# A nanobody against a stress-response A/B barrel protein

How does a binder cover greasy side chains without leaving their polar neighbours stripped of water and short of partners? That is the problem at this site on a stress-response A/B barrel domain-containing protein, where helices and a strand present hydrophobic, amide and acidic groups together.

Target sequence: MSTQTKEWILHSVIFTLKHEQGSAEEAQFLADGERILTSIPTVTNFQVYKQVSAKNNYRHGFAMEFANQADYDAYNEHPLHVQFVNERWALEVEAFLEIDYAK

Starting nanobody (VHH): DVQLVESGGGLVQPGGSLRLSCVASGFAFLVYRMGWVRQAPGKGLEWVSDIEHDGDADYADSVKGRFAISRDNAKNTLYLQMNRLKPEDTAVYYCARHSSLARIAGLSTIDIAGQGTQVTVSS

Predicted complex (target, then binder):
Amino acid sequence: MSTQTKEWILHSVIFTLKHEQGSAEEAQFLADGERILTSIPTVTNFQVYKQVSAKNNYRHGFAMEFANQADYDAYNEHPLHVQFVNERWALEVEAFLEIDYAK
Amino acid sequence: DVQLVESGGGLVQPGGSLRLSCVASGFAFLVYRMGWVRQAPGKGLEWVSDIEHDGDADYADSVKGRFAISRDNAKNTLYLQMNRLKPEDTAVYYCARHSSLARIAGLSTIDIAGQGTQVTVSS
Repeated sequence: MSTQTKEWILHSVIFTLKHEQGSAEEAQFLADGERILTSIPTVTNFQVYKQVSAKNNYRHGFAMEFANQADYDAYNEHPLHVQFVNERWALEVEAFLEIDYAK
Repeated sequence: DVQLVESGGGLVQPGGSLRLSCVASGFAFLVYRMGWVRQAPGKGLEWVSDIEHDGDADYADSVKGRFAISRDNAKNTLYLQMNRLKPEDTAVYYCARHSSLARIAGLSTIDIAGQGTQVTVSS
């Protein structure tokens, strides 16, 4: 059984919200996402971006880093992440694309 | 307390239809690739279908064109519409979650499955 794995992961997602561009609801979602997800212990270097390429229709980005796969798994399973996905993301995000990097 | 609960199985005649449901709880359903596997009497597990968060779906050749997988991410529910059922579709059908680590979904990537629901296709 191999135990050698890549450690660092950059988890990124680009997405478009159902909320109108520039609305209070849009701003609240982005602020809540940052507040909730950065409270999860394994999340580091959390960033909120505007997606500006004309080659796709996504409008926003979240990015965060994990020290290793175990930390990423802990994030995915964390009650605050589960709650955010089920109560906010699933209802307010129209479309998204996840792009994860390793070195 | 991760849980997958299947329903909708039953006895149906050849050519009939059934719709299976699977309600998920205790995890972020939307994050995971979800699917159906089945076990016919005396046989091993067979992959049937899976679906990504966005509806992108794949099917085993034996069911392609007859079965349609879907999901409702707001309700944490996975579905399988089974049409033109044949006796060889008789099996226990299991709702399955694939590991978030898997790039290619298959039987080996399933990390959680439900209790199953019996589908019997018989005259």

All structures and effects here are computed, and none is confirmed by experiment. Numbering runs sequentially along each chain, not by an antibody scheme. Each design is built on and compared with the reference, the best design so far.

## The first loop and its neighbours

Problem: Binder Leu30 rests against target Trp89, Ala90 and Phe96. Does predicted binding get worse or better with p.Leu30Ile?

Solution: Worse, most likely. No reliable pose emerges, so contacts cannot explain why this isomer fares worse in the starting design.

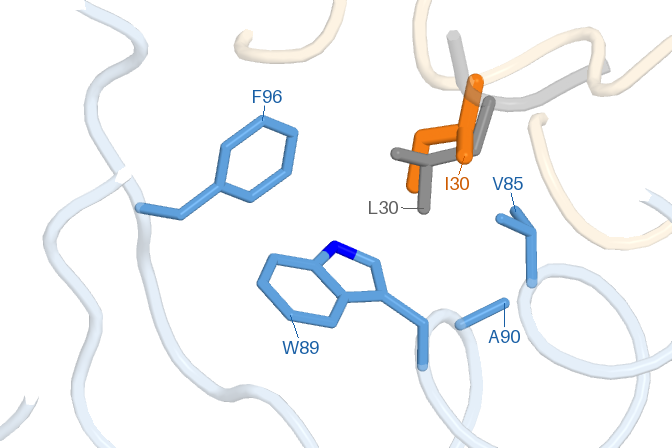
The p.Leu30Ile site, with the old side chain gray, the new one orange, and target Val85, Trp89, Ala90 and Phe96 blue. Only one of the repeated predictions is pictured each time, with dashes for its possible hydrogen bonds; the text goes by what most predictions agree on, which may be fewer bonds.

Problem: Binder Tyr32 only grazes target Asn76 and Glu77. Is p.Tyr32Phe tolerated?

Solution: No, affinity is predicted to fall. The pose becomes uncertain; the missing hydroxyl may matter beside these polar residues.

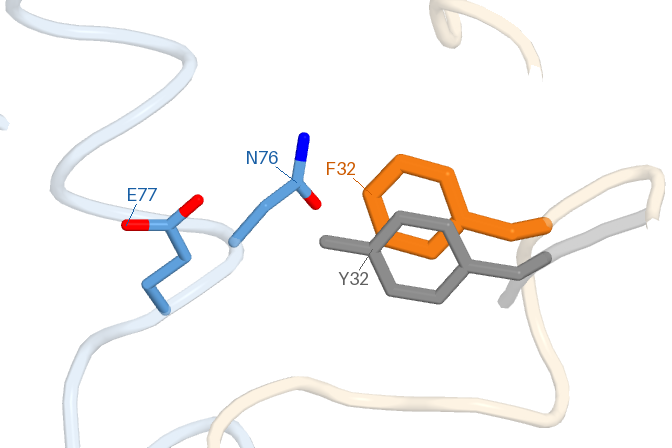
Mutation p.Tyr32Phe with target Asn76 and Glu77.

Problem: Binder Val31 touches target Val85, and binder Leu101 touches target Gln69. Is p.Val31Leu with p.Leu101Tyr likely to gain or lose affinity?

Solution: Likely to gain, and this becomes the reference. Leu31 reaches target Phe96 as well as Val85, while Tyr101 keeps the packing and hydrogen-bonds to target Gln69 and Asp73. Binder Tyr32 also gains a hydrogen bond to target Asn76. Longer reach and new polar pairing may both help, but neither mutation is tested alone.

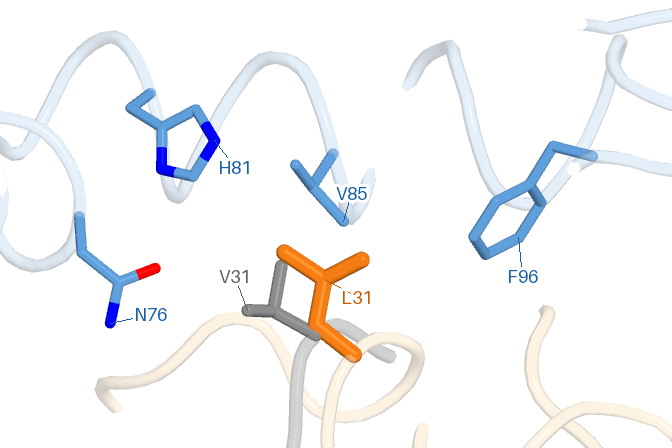
Mutation p.Val31Leu with target Asn76, His81, Val85 and Phe96.

Problem: Binder Leu30 still meets target Trp89, Ala90 and Phe96. Would you keep or drop p.Leu30Tyr?

Solution: Drop it; predicted binding suffers badly. No dependable pose remains, perhaps because the ring is too large for this patch.

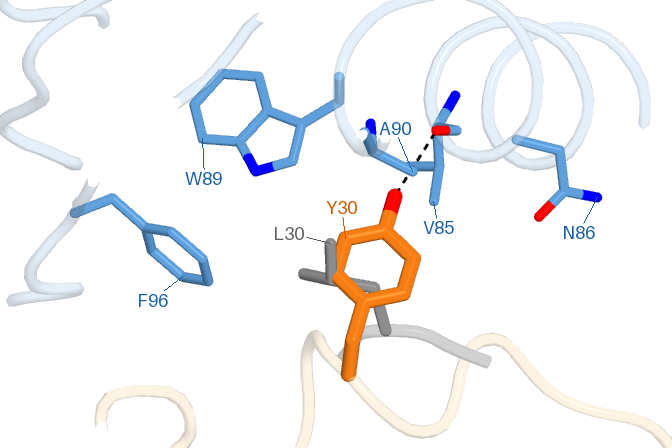
Mutation p.Leu30Tyr with target Trp89, Ala90 and Phe96.

Problem: Binder Ala28 sits against target Val85. Does p.Ala28Tyr sacrifice predicted binding strength?

Solution: Yes, a great deal. The nanobody cannot be placed confidently, suggesting too little room for a ring against the helix.

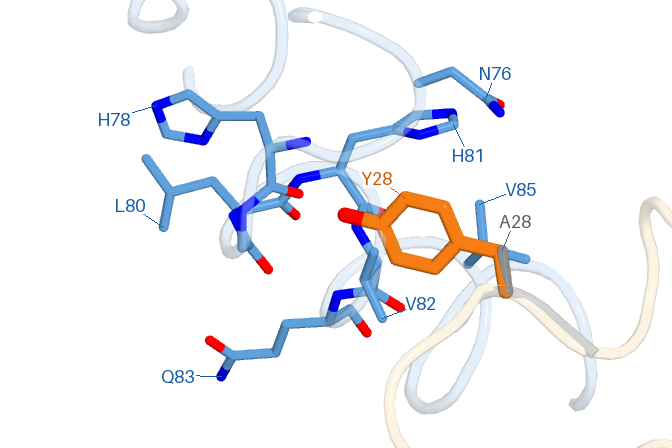
Mutation p.Ala28Tyr laid onto the reference pose, with target His81, Val82 and Val85.

Problem: Return to binder Leu30, on target Trp89, Ala90 and Phe96. Does modelled binding get worse or better with p.Leu30Asn?

Solution: Much worse, most likely, with no trustworthy pose. Asparagine is close to leucine in size, so the probable cost is putting an amide on a hydrophobic surface.

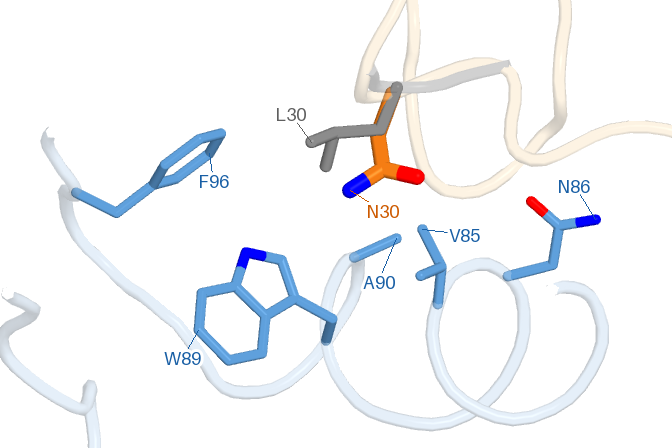
Mutation p.Leu30Asn laid onto the reference pose, with target Trp89, Ala90 and Phe96.

## The polar flank and the third loop

Problem: Binder Arg103 has no consistent target contact. Is p.Arg103Leu tolerated?

Solution: No, predicted affinity is lost. Leu103 finds no steady partner either, and binder Leu31 loses target Phe96. An indirect effect on loop shape is possible.

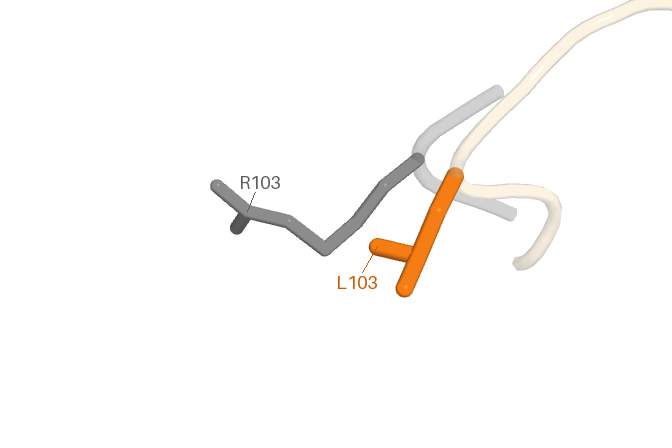
Mutation p.Arg103Leu, with no target residue near enough to draw.

Problem: Binder Tyr32 hydrogen-bonds to target Asn76. Is p.Tyr32Leu likely to gain or lose affinity?

Solution: It is predicted to lose heavily, and its pose is unresolved. Leucine lacks both the hydroxyl and the ring, either of which may support this part of the interface.

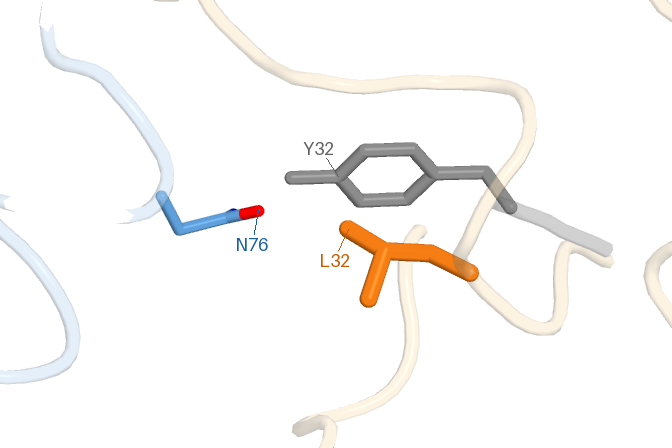
Mutation p.Tyr32Leu with target Asn76.

Problem: Binder Leu30 covers target Trp89, Ala90 and Phe96, while binder Tyr32 bonds to target Asn76. Would you keep or drop p.Leu30Val with p.Tyr32Phe?

Solution: Either way; predicted binding hardly shifts, and the reference stays. Val30 touches only target Ala90, and Phe32 has no steady partner. The contacts do not explain why this pair holds up when p.Tyr32Phe alone set the starting design back.

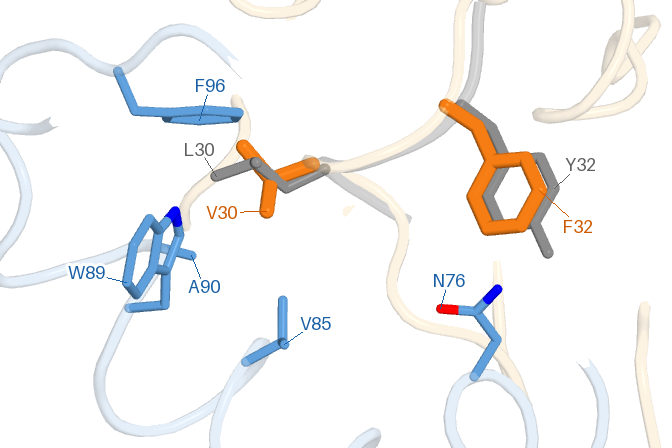
Mutations p.Leu30Val and p.Tyr32Phe with target Asn76, Trp89, Ala90 and Phe96.

Problem: Binder Ser100 makes no lasting target contact. Does p.Ser100Lys sacrifice modelled binding strength?

Solution: No, predicted strength improves, giving a new reference. Lys100 lies against target Asn76 and forms a salt bridge with target Glu98. Its length probably brings a positive charge to an acid that serine cannot reach.

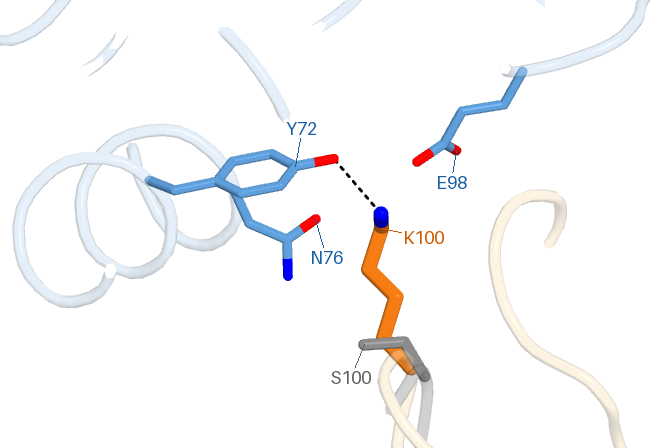
Mutation p.Ser100Lys with target Tyr72, Asn76 and Glu98.

## The hydrophobic patch

Problem: In this reference, binder Leu31 touches target Val85, and binder His53 touches target Phe96. Does predicted binding get worse or better with p.Leu31Gln and p.His53Met?

Solution: Far worse, most likely, with no reliable pose. A polar group beside Val85 or the loss of a ring beside Phe96 could be responsible; this design cannot separate them.

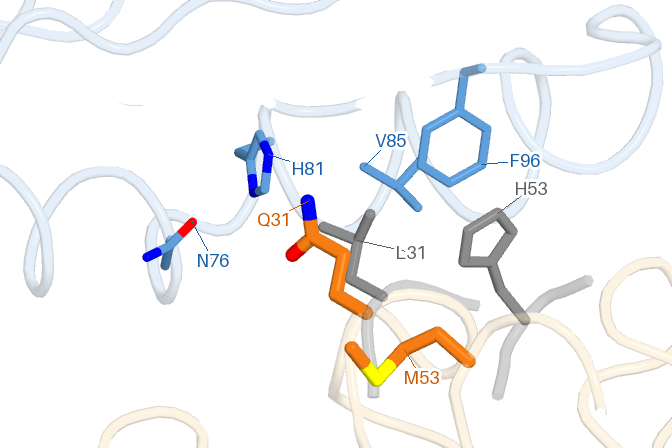
Mutations p.Leu31Gln and p.His53Met with target Val85 and Phe96.

Problem: Binder Phe27 hydrogen-bonds through its backbone to target Asn86. Is p.Phe27Tyr tolerated?

Solution: Yes, with computed affinity about unchanged, so the reference stays. Tyr27 makes the same bond, as one might expect when the main chain supplies it.

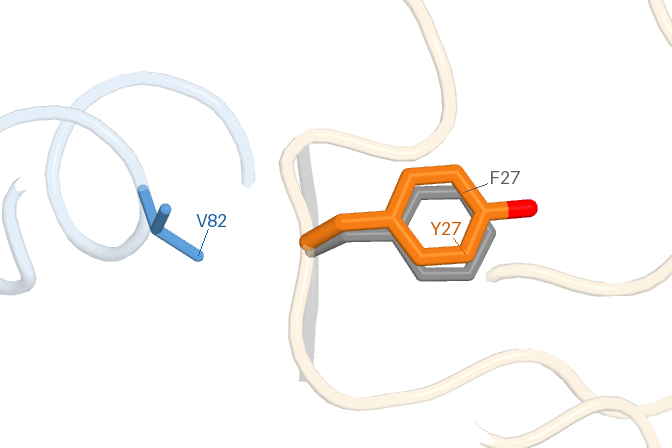
Mutation p.Phe27Tyr with target Val82.

Problem: Binder Ala28 still adjoins target Val85. Is p.Ala28Met likely to gain or lose affinity?

Solution: A large loss is predicted, with no convincing pose. Flexible methionine fares like tyrosine, which points to size as the likely limit.

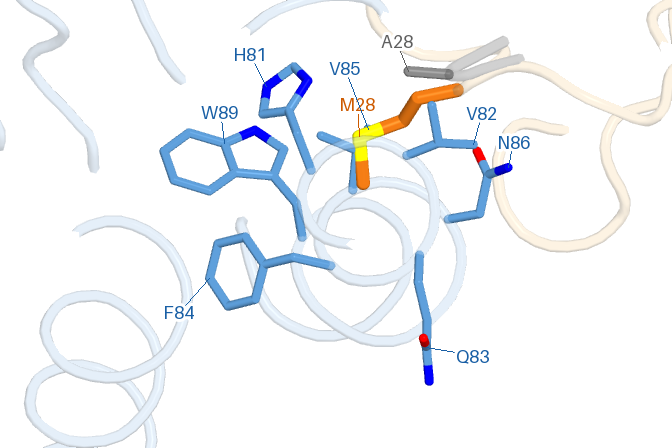
Mutation p.Ala28Met laid onto the reference pose, with target Val82, Val85 and Asn86.

Problem: Binder Leu30 retains target Trp89, Ala90 and Phe96. In the present reference, would you keep or drop p.Leu30Ile?

Solution: Keep it; predicted binding improves, and this becomes the reference. Ile30 touches only target Ala90 and Phe96, so added contacts are not the explanation. The same mutation hurt the starting design, suggesting that its effect depends on the changes since made at binder positions 31, 100 and 101.

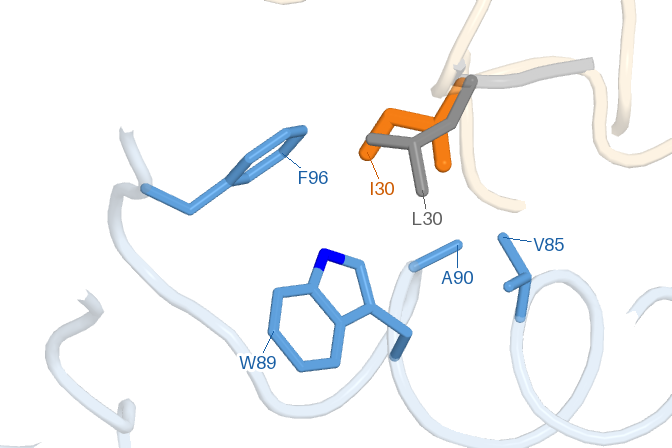
Mutation p.Leu30Ile with target Val85, Trp89, Ala90 and Phe96.

## Charged side chains and backbone contacts

Problem: Binder Lys100 lies against target Asn76 and pairs with target Glu98. Does p.Lys100Arg sacrifice modelled binding strength?

Solution: No, predicted strength is preserved, and the reference keeps lysine. Arg100 retains the salt bridge and hydrogen-bonds to target Asn76, so either long cation seems to serve.

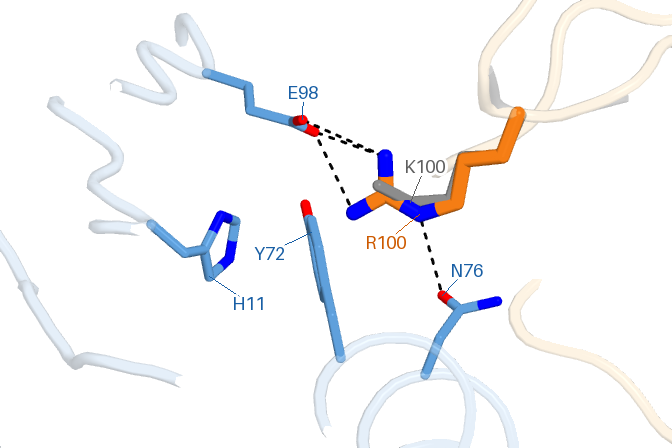
Mutation p.Lys100Arg with target His11, Tyr72, Asn76 and Glu98.

Problem: Starting again from binder Lys100, on target Asn76 and Glu98, does predicted binding get worse or better with p.Lys100Gln?

Solution: Worse, most likely. Gln100 hydrogen-bonds to target Asn76 but cannot form the salt bridge. Alongside serine, lysine and arginine, this argues that the charge matters.

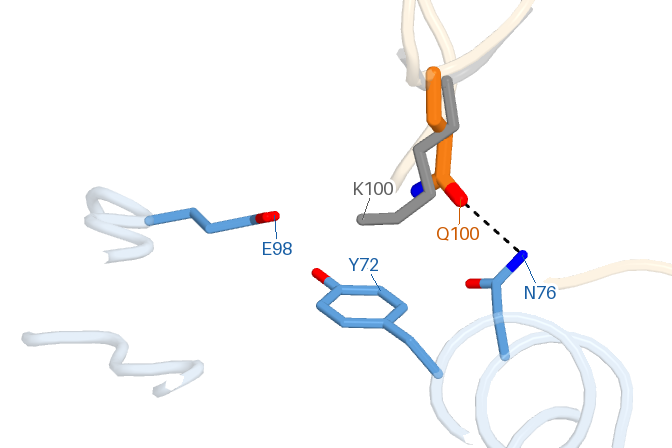
Mutation p.Lys100Gln with target Tyr72, Asn76 and Glu98.

Problem: Binder Asp54 has no regular partner on the target. Is p.Asp54Asn tolerated?

Solution: Yes, affinity is expected to hold, and the reference stays. Asn54 is similarly unengaged, so this charge appears to matter little.

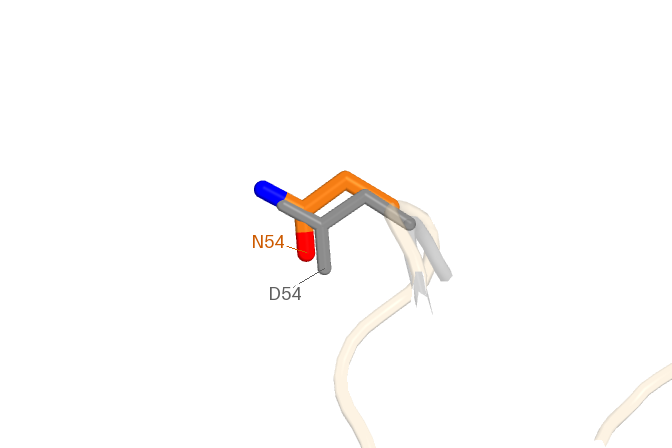
Mutation p.Asp54Asn, with no target residue near enough to draw.

Problem: Binder Phe29 makes a backbone hydrogen bond to target Asn86. Is p.Phe29Ser likely to gain or lose affinity?

Solution: It is predicted to lose a great deal. Ser29 only brushes Asn86, binder Phe27 loses its backbone bond to that residue, and binder Leu31 loses target Phe96. The binder's own Asn76 gains a hydrogen bond to target Asn86, without making up the difference. The phenyl ring probably braces the loop so that its backbone meets the target.

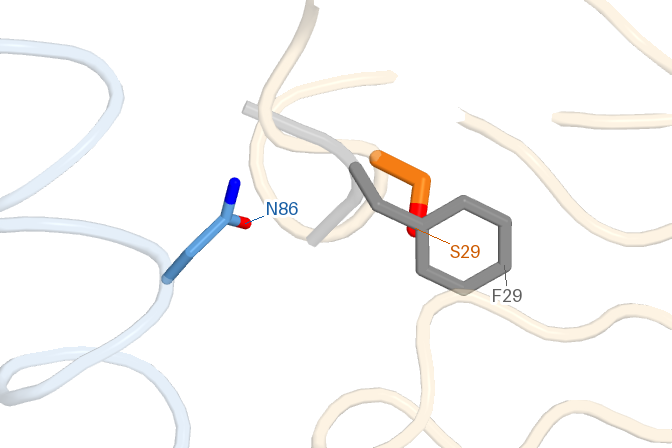
Mutation p.Phe29Ser with target Asn86.

## The whole interface

The best design carries p.Leu30Ile, p.Val31Leu, p.Ser100Lys and p.Leu101Tyr. It is predicted to bind far better than the start, with a confidently modelled interface.

Final nanobody: DVQLVESGGGLVQPGGSLRLSCVASGFAFILYRMGWVRQAPGKGLEWVSDIEHDGDADYADSVKGRFAISRDNAKNTLYLQMNRLKPEDTAVYYCARHSKYARIAGLSTIDIAGQGTQVTVSS

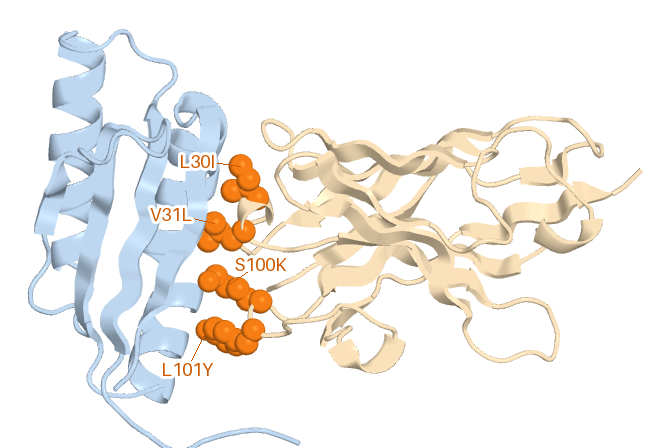
The final complex, with the target pale blue, the binder pale orange, and side chains that differ from the start as orange spheres.

The predictions favor a first loop fitted closely to the target's hydrophobic patch. Binder position 28 should stay small against target Val85. Position 30 suits a branched aliphatic side chain near target Ala90 and Phe96, with the choice depending on the rest of the binder. Binder Leu31 and His53 complete this packing, though neither is tested alone. Binder positions 27 and 29 offer their backbones to target Asn86; the former accepts phenylalanine or tyrosine, while the latter does best keeping its ring.

On the polar side, the predictions favor a long cation at binder position 100 for target Glu98, and an aromatic residue at 32, where tyrosine can bond to target Asn76. Binder Tyr101, favored together with Leu31, supplies a hydrogen bond to target Asp73.

They disfavor bulk at binder position 28, serine at 29, tyrosine or asparagine at 30, leucine at 32, glutamine at 31 paired with methionine at 53, and a neutral side chain at 100. They also favor keeping binder Arg103 over leucine, even though it has no steady contact with the target.